# Fitting an antibody to a DUF4222 protein

A tryptophan sits on a strand of the DUF4222 domain-containing protein from the Klebsiella/Raoultella group, flanked by a glycine and a proline. Together with nearby loops and helices, it forms the target site for the antibody Fv followed here. Every structure and effect below is a computed prediction, and none comes from a binding experiment.

Target: MFKLIQRGQVYADSHGWPVLIHSSDDKTVRYWRQGRINTASMDRFQNDFEPLSREEAHQIRAELEQSEHIKKLRAQRAA

Starting design: VH: QITLKESGPTLVKPTQTLTLTCTFSGFSLSNINIGLSWIRQPPGKALEWLASIMGYGRKYYNPSLKSRLTVTKDTSKNQVVLTMTNMDPVDTATYYCARTDIDSHTYWGQGTLVTVSS VL: DIQMTQSPSSLSTSVGDRVTITCRASQDIRKDLAWYQQKPGKAPKLLIYDASKLFSGVASRFSGSGSGTDFTFTISSLQPEDVATYFCQQTRRRPWTFGQGTKLEIK

Predicted complex (target, then binder):
């Protein structure tokens, strides 16, 4: 059965790089990759991306969230 | 300054196990967006990707060689180790380690020639 | 496995000439293609990634284009230091495969 693609889940892209799900709808998936928002069609996402295990995702999610926070702080100071 | 260097035996006998170590500096595999790959090049032939290990721990192997390959890392020592079992003369090649990130294989070691003699 | 076929296998031209090398994938790889330079006795060096993006520190005379299955690598004005073998690699599907290479020489 298909699982819902939800904010905060971690997947590997087709190259093996971790991505953090930002949001999805019935047509597209938006995700963070190396600090940038990317968009994939649902078809491409389902064919090219694979979910990480709970253990892998836990460690990666913490690092990705920390990096995003630091970038927001730097962007606010530059403005 | 990013550098990588392969080390290990330069001669092995058929059926023996090859163990190669990549020692690198200027980056860390604690960065989840960096990985390390092993690639080989037989004399006069095309490069062949063997294995990759990602900073977050996932490992990927060339399916044609998967039963013979193991890749591991020691993040604190800045080392990645490749083990290849049951060596054969056709495995004679220069073996490279390369940093791998979203840009592909961005930095390479100088390579080490491994000769498998019968 | 995705096969990568380069042409020509070798090429001999003069300094200042425009050089064109092509790479064809057996399946659609979108833009997941890199170009490398390997000088005799040396490790490969990344030049182009994502089919057309110049890697940091690489001279602007190098360029790449294409998507899908047909890709082109160009040196706009050949320099003496460009004597090398050039090859492509696809990173769309594992195993990540390389072209057989194009040996570039200067007359």

Binder residues are marked VH or VL and numbered sequentially along each chain. Unmarked residues, such as that tryptophan, Trp17, belong to the target. Each round mutates the best design so far, called the parent, and only an improvement is carried forward.

## 1. VH Asn33→Gly

VH Asn33→Gly lowers predicted affinity. The asparagine, in CDR-H1, rests against the target's Gln34. Glycine removes that side chain and may loosen the loop, but the mutant's placement is too uncertain to confirm either as the cause.

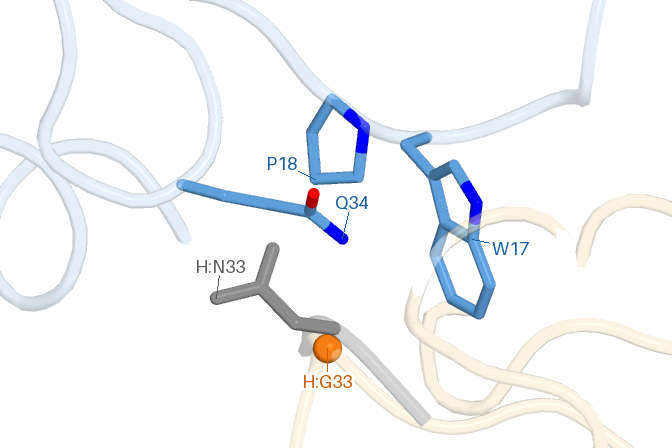
VH Asn33→Gly, with the old side chain in gray, the new residue in orange, and the target's Trp17, Pro18 and Gln34 in blue. Only one of the repeated predictions is pictured each time, with dashes for its possible hydrogen bonds; the text goes by what most predictions agree on, which may be fewer bonds.

## 2. VH Tyr56→Lys

With VH Tyr56→Lys, the design is predicted to bind more weakly. This CDR-H2 tyrosine hydrogen-bonds to the Gly16 backbone and lies against Gly16, Pro18, Leu52 and Ile60. No reliable structure emerges for the mutant, though a flexible, charged lysine seems a poor match for such a nonpolar patch.

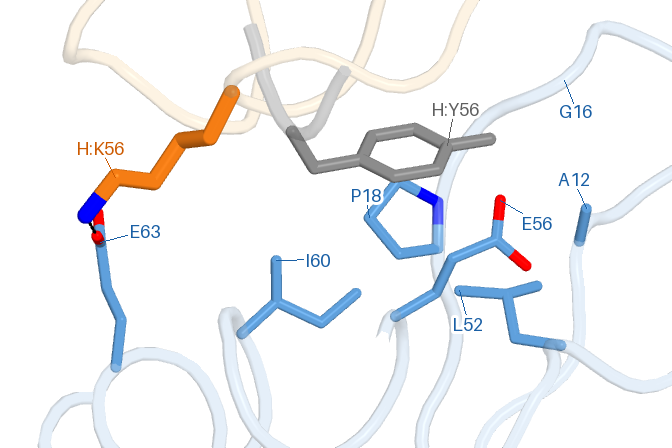
VH Tyr56→Lys near the target's Gly16, Pro18, Leu52 and Ile60.

## 3. VH Tyr60→Phe

VH Tyr60→Phe leaves predicted affinity about the same. Either ring at this CDR-H2 position leans on Gly16, suggesting that the hydroxyl adds little. Elsewhere, VL Arg30 loses its salt bridge to Asp48 at no evident cost.

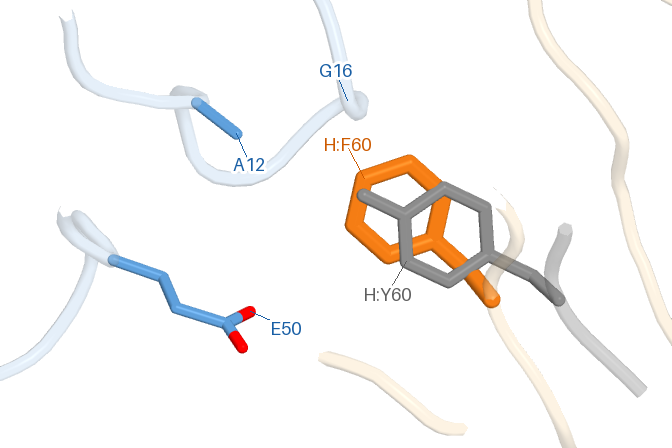
VH Tyr60→Phe with the target's Ala12, Gly16 and Glu50.

## 4. VH Ile34→Leu

Predicted affinity holds steady after VH Ile34→Leu. Both isomers only graze Trp17 from CDR-H1, so moving the side chain's branch point changes little at the interface.

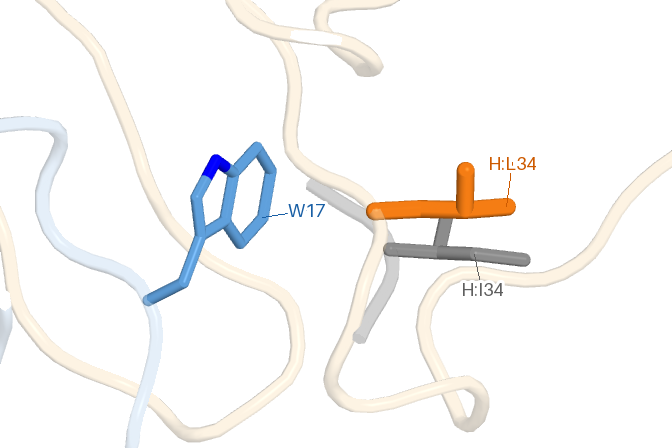
VH Ile34→Leu beside the target's Trp17.

## 5. VH Asn33→Trp

The VH Asn33→Trp mutant is predicted to bind more tightly and becomes the parent. Where asparagine meets only Gln34, the broad indole also reaches Pro18, Arg33 and Leu64. Burying this extra surface probably explains the gain, which comes even though VL Arg30 gives up its salt bridge to Asp48.

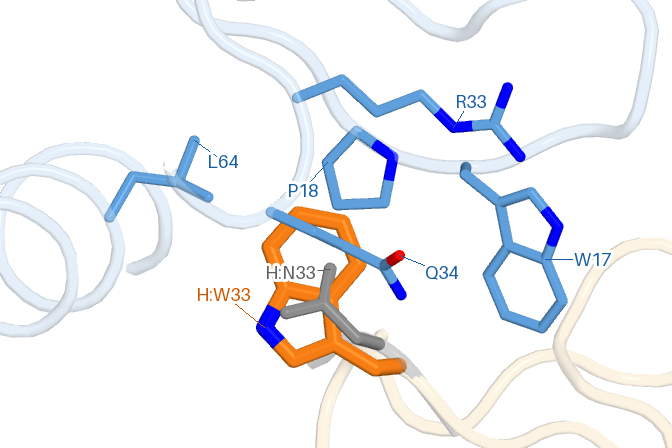
VH Asn33→Trp among the target's Trp17, Pro18, Arg33, Gln34 and Leu64.

## 6. VH Met54→Leu

VH Met54→Leu makes no real difference to predicted affinity. Leucine covers Gly16 and Trp17 from CDR-H2 as methionine does, so either hydrophobic side chain seems to serve. Around it, VH Trp33 gains contact with Trp17, while VL Trp96 leaves His15 and VH Arg58 loses its hydrogen bond to the Pro51 backbone.

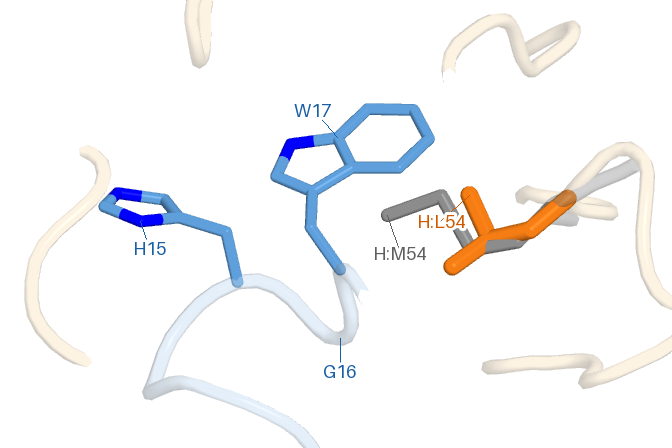
VH Met54→Leu alongside the target's His15, Gly16 and Trp17.

## 7. VH Arg58→Leu

Predicted affinity decreases with VH Arg58→Leu. This CDR-H2 arginine forms salt bridges with Glu50 and Glu56, hydrogen-bonds to the Pro51 backbone and touches Leu52. Leucine keeps Leu52 and adds Pro18, but nonpolar contact apparently cannot replace pairing with the glutamates.

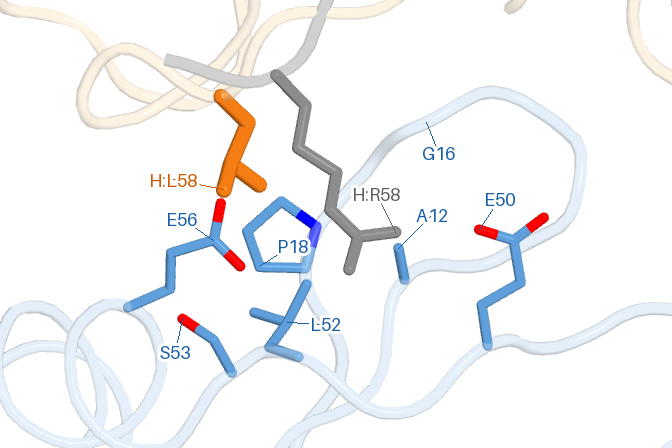
VH Arg58→Leu with the target's Pro18, Glu50, Leu52 and Glu56.

## 8. VH Arg58→Tyr

VH Arg58→Tyr gives a design predicted to bind more weakly. Tyrosine sits against Ala12, Glu50 and Leu52 and hydrogen-bonds to Glu50, but the salt bridges are gone. A neutral hydrogen bond seems to be worth less than a positive charge in this acidic corner.

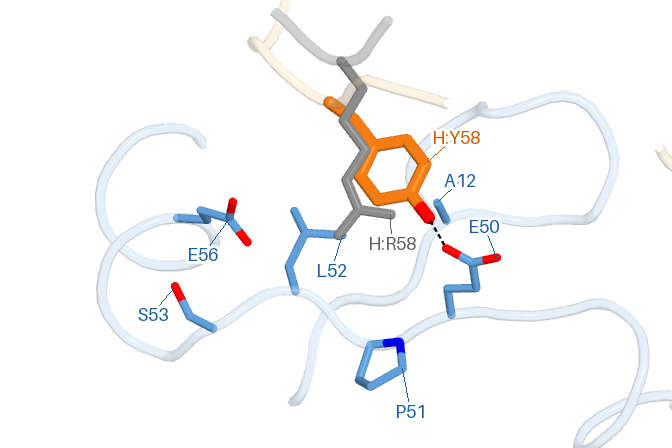
VH Arg58→Tyr near the target's Ala12, Glu50, Leu52 and Glu56.

## 9. VL Arg30→Tyr

Predicted affinity increases with VL Arg30→Tyr, and the mutation is kept. The CDR-L1 arginine, no longer paired with Asp48, sits close to the target's positive Arg44. Tyrosine makes no lasting contact of its own, so relief of charge repulsion is the likely benefit. New packing elsewhere, including VH Tyr56 against Trp17 and VL Asp32 against His15, may also help.

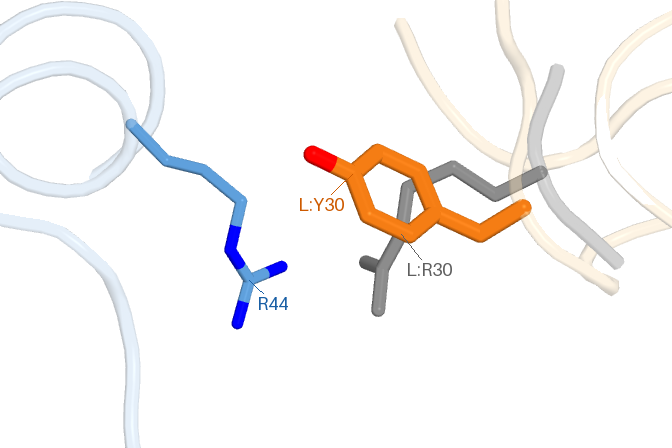
VL Arg30→Tyr and the target's Arg44.

## 10. VH Tyr56→Trp

The VH Tyr56→Trp mutant is predicted to bind about as tightly as the parent. Tryptophan preserves the hydrogen bond to the Gly16 backbone, covers the same nonpolar patch and extends to Ala12. The larger ring brings no clear advantage, so tyrosine stays.

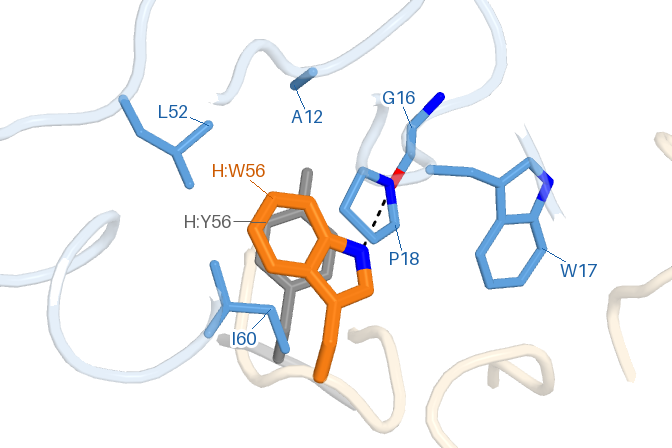
VH Tyr56→Trp among the target's Ala12, Gly16, Trp17, Pro18, Leu52 and Ile60.

## 11. VH Trp33→Gly

VH Trp33→Gly sharply decreases predicted affinity. The parent's indole spans Trp17, Pro18, Arg33, Gln34 and Leu64, whereas glycine scarcely reaches Trp17. VH Met54 also slips off Gly16 and VH Tyr56 off Trp17, suggesting that the large side chain helps seat the neighboring loop.

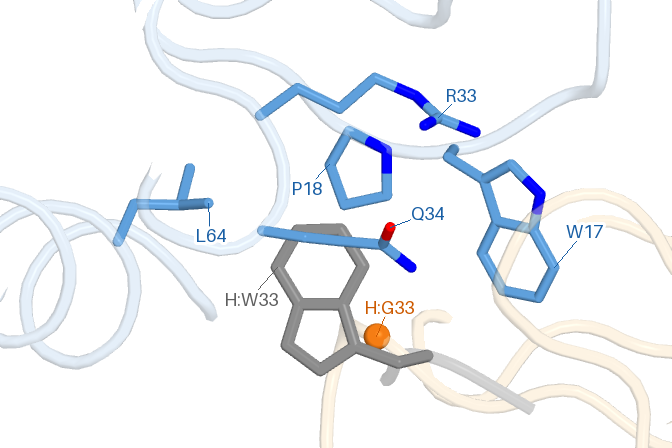
VH Trp33→Gly with the target's Trp17, Pro18, Arg33, Gln34 and Leu64.

## 12. VH Thr100→Met

After VH Thr100→Met, predicted affinity is essentially unchanged. The CDR-H3 threonine only brushes Trp17, while the longer methionine settles against it. However, VH Tyr56 loses contact with Trp17 and VL Asp32 with His15, so the changes may cancel.

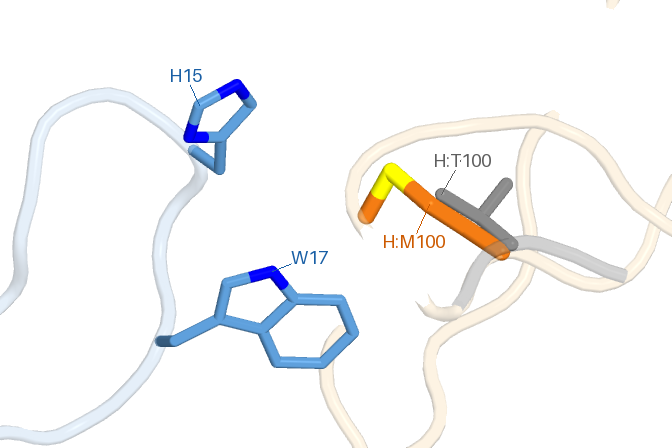
VH Thr100→Met beside the target's His15 and Trp17.

## 13. VH Asp101→Phe

The design carrying VH Asp101→Phe is predicted to bind more weakly. Aspartate at this CDR-H3 position hardly meets Trp17, while phenylalanine presses against it and against Leu73, Gln76 and Arg77. The antibody shifts on the target, with VH Trp33 losing Gln34 and VH Met54 losing Gly16 and Trp17. The new contacts apparently fail to repay the disruption.

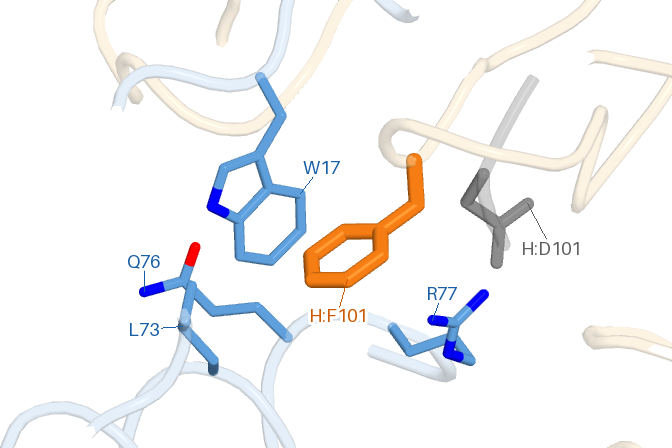
VH Asp101→Phe near the target's Trp17, Leu73, Gln76 and Arg77.

## 14. VH Arg58→Ile

With VH Arg58→Ile, predicted affinity decreases steeply. Isoleucine touches Leu52 and Glu56 but supplies neither the salt bridges nor the hydrogen bond to Pro51. VH Tyr56 also loses its packing against Gly16, Trp17 and Leu52, which may explain why this mutation costs so much.

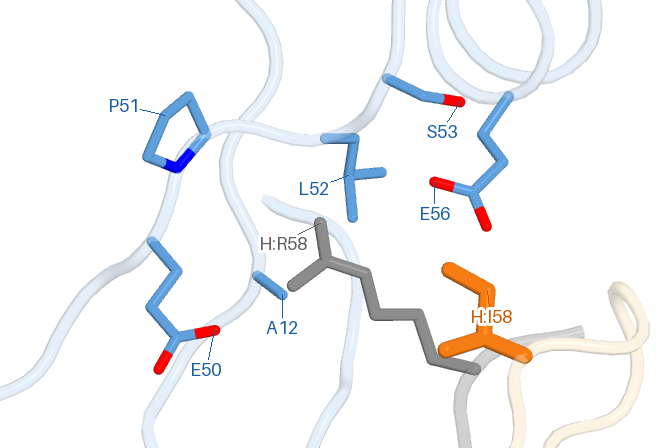
VH Arg58→Ile with the target's Glu50, Pro51, Leu52 and Glu56.

## 15. VH Tyr56→Arg

VH Tyr56→Arg reduces predicted affinity. Arginine keeps Ile60 and finds a salt bridge with Glu63, but abandons the Gly16 hydrogen bond and the rest of the nonpolar patch. Taken with the lysine and tryptophan results, this suggests that the position needs an aromatic ring more than a charge.

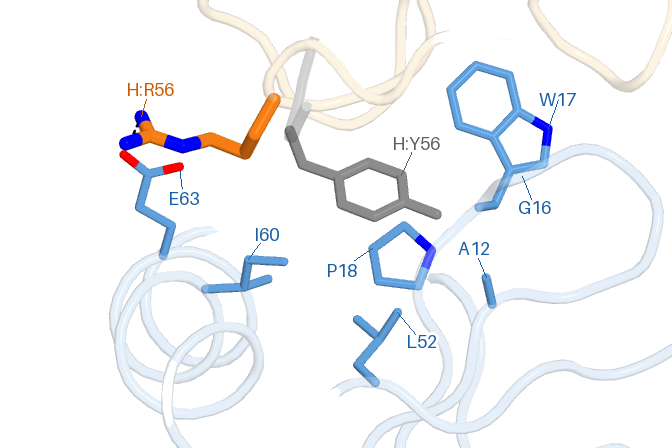
VH Tyr56→Arg among the target's Gly16, Pro18, Leu52, Ile60 and Glu63.

## 16. VH Trp33→Asn

The reversion VH Trp33→Asn is predicted to bind more weakly. Contact at this position shrinks back to Gln34 alone, and VL Arg94 loses a salt bridge to Glu50. The result mirrors round 5 and supports the idea that the indole's breadth matters.

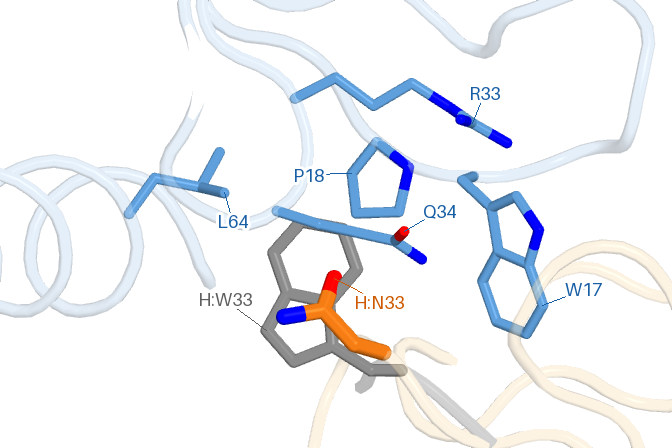
VH Trp33→Asn near the target's Trp17, Pro18, Arg33, Gln34 and Leu64.

## 17. VL Asp32→Leu

Predicted affinity stays level with VL Asp32→Leu. The CDR-L1 aspartate lies against His15, whereas leucine only skims Ser14 and Arg44. VL Thr91 picks up packing against His15, perhaps making up the difference.

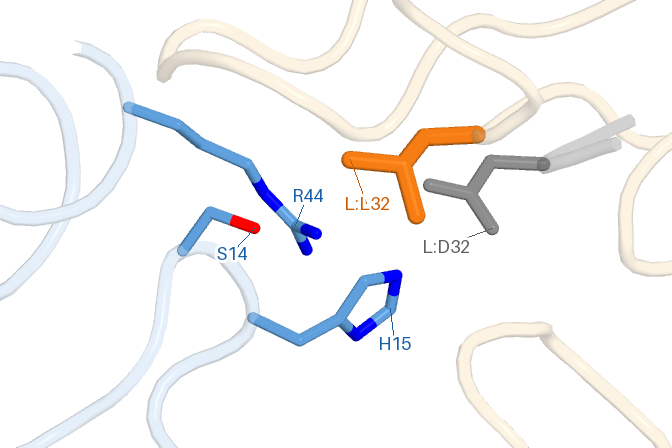
VL Asp32→Leu beside the target's Ser14, His15 and Arg44.

## 18. VL Arg92→Tyr

VL Arg92→Tyr increases predicted affinity and is kept. The CDR-L3 arginine forms a salt bridge with Asp48 but also presses against the like-charged Arg44. Tyrosine gives up that bridge, stays against Arg44 and hydrogen-bonds to it through its own backbone. VL Asp32 now pairs with Arg44, while VL Arg94 loses Glu50. As in round 9, removing positive charge near Arg44 is a plausible cause.

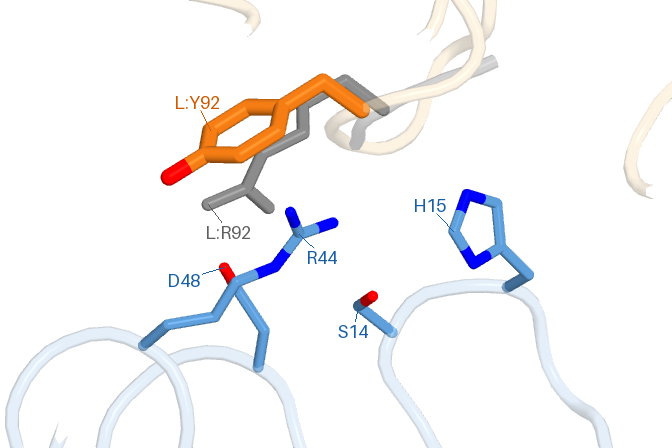
VL Arg92→Tyr with the target's Ser14, His15, Arg44 and Asp48.

## The resulting design

The best design overall carries VH Asn33→Trp / VL Arg30→Tyr / VL Arg92→Tyr. It is predicted to bind far more tightly than the starting design, although confidence in the modelled interface is only moderate.

Final design: VH: QITLKESGPTLVKPTQTLTLTCTFSGFSLSNIWIGLSWIRQPPGKALEWLASIMGYGRKYYNPSLKSRLTVTKDTSKNQVVLTMTNMDPVDTATYYCARTDIDSHTYWGQGTLVTVSS VL: DIQMTQSPSSLSTSVGDRVTITCRASQDIYKDLAWYQQKPGKAPKLLIYDASKLFSGVASRFSGSGSGTDFTFTISSLQPEDVATYFCQQTYRRPWTFGQGTKLEIK

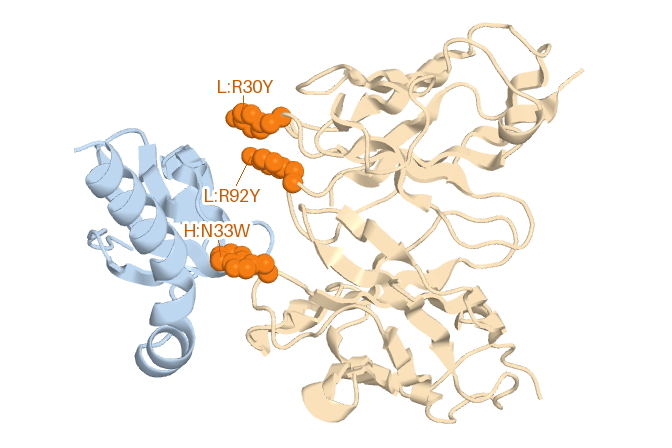
The whole final complex, with the target in pale blue, the binder in pale orange and the side chains that differ from the start as orange spheres.

## What this target wants from a binder

The predictions favor large aromatic side chains around the target's Trp17 and Pro18. VH position 33 does best with tryptophan, while VH position 56 accepts tyrosine or tryptophan, each combining nonpolar packing with a hydrogen bond to the Gly16 backbone. VH positions 34, 54 and 60 tolerate conservative swaps.

Charge is favored where it complements the local surface. Arginine at VH position 58 suits Glu50 and Glu56, and every uncharged replacement tried lowers predicted affinity. Near the target's Arg44, neutral tyrosine is preferred to arginine at VL positions 30 and 92.

The predictions argue against shrinking VH Trp33, putting a positive charge at VH position 56, crowding Arg44 with arginines, or adding a bulky ring at VH position 101 that shifts the antibody off its existing contacts.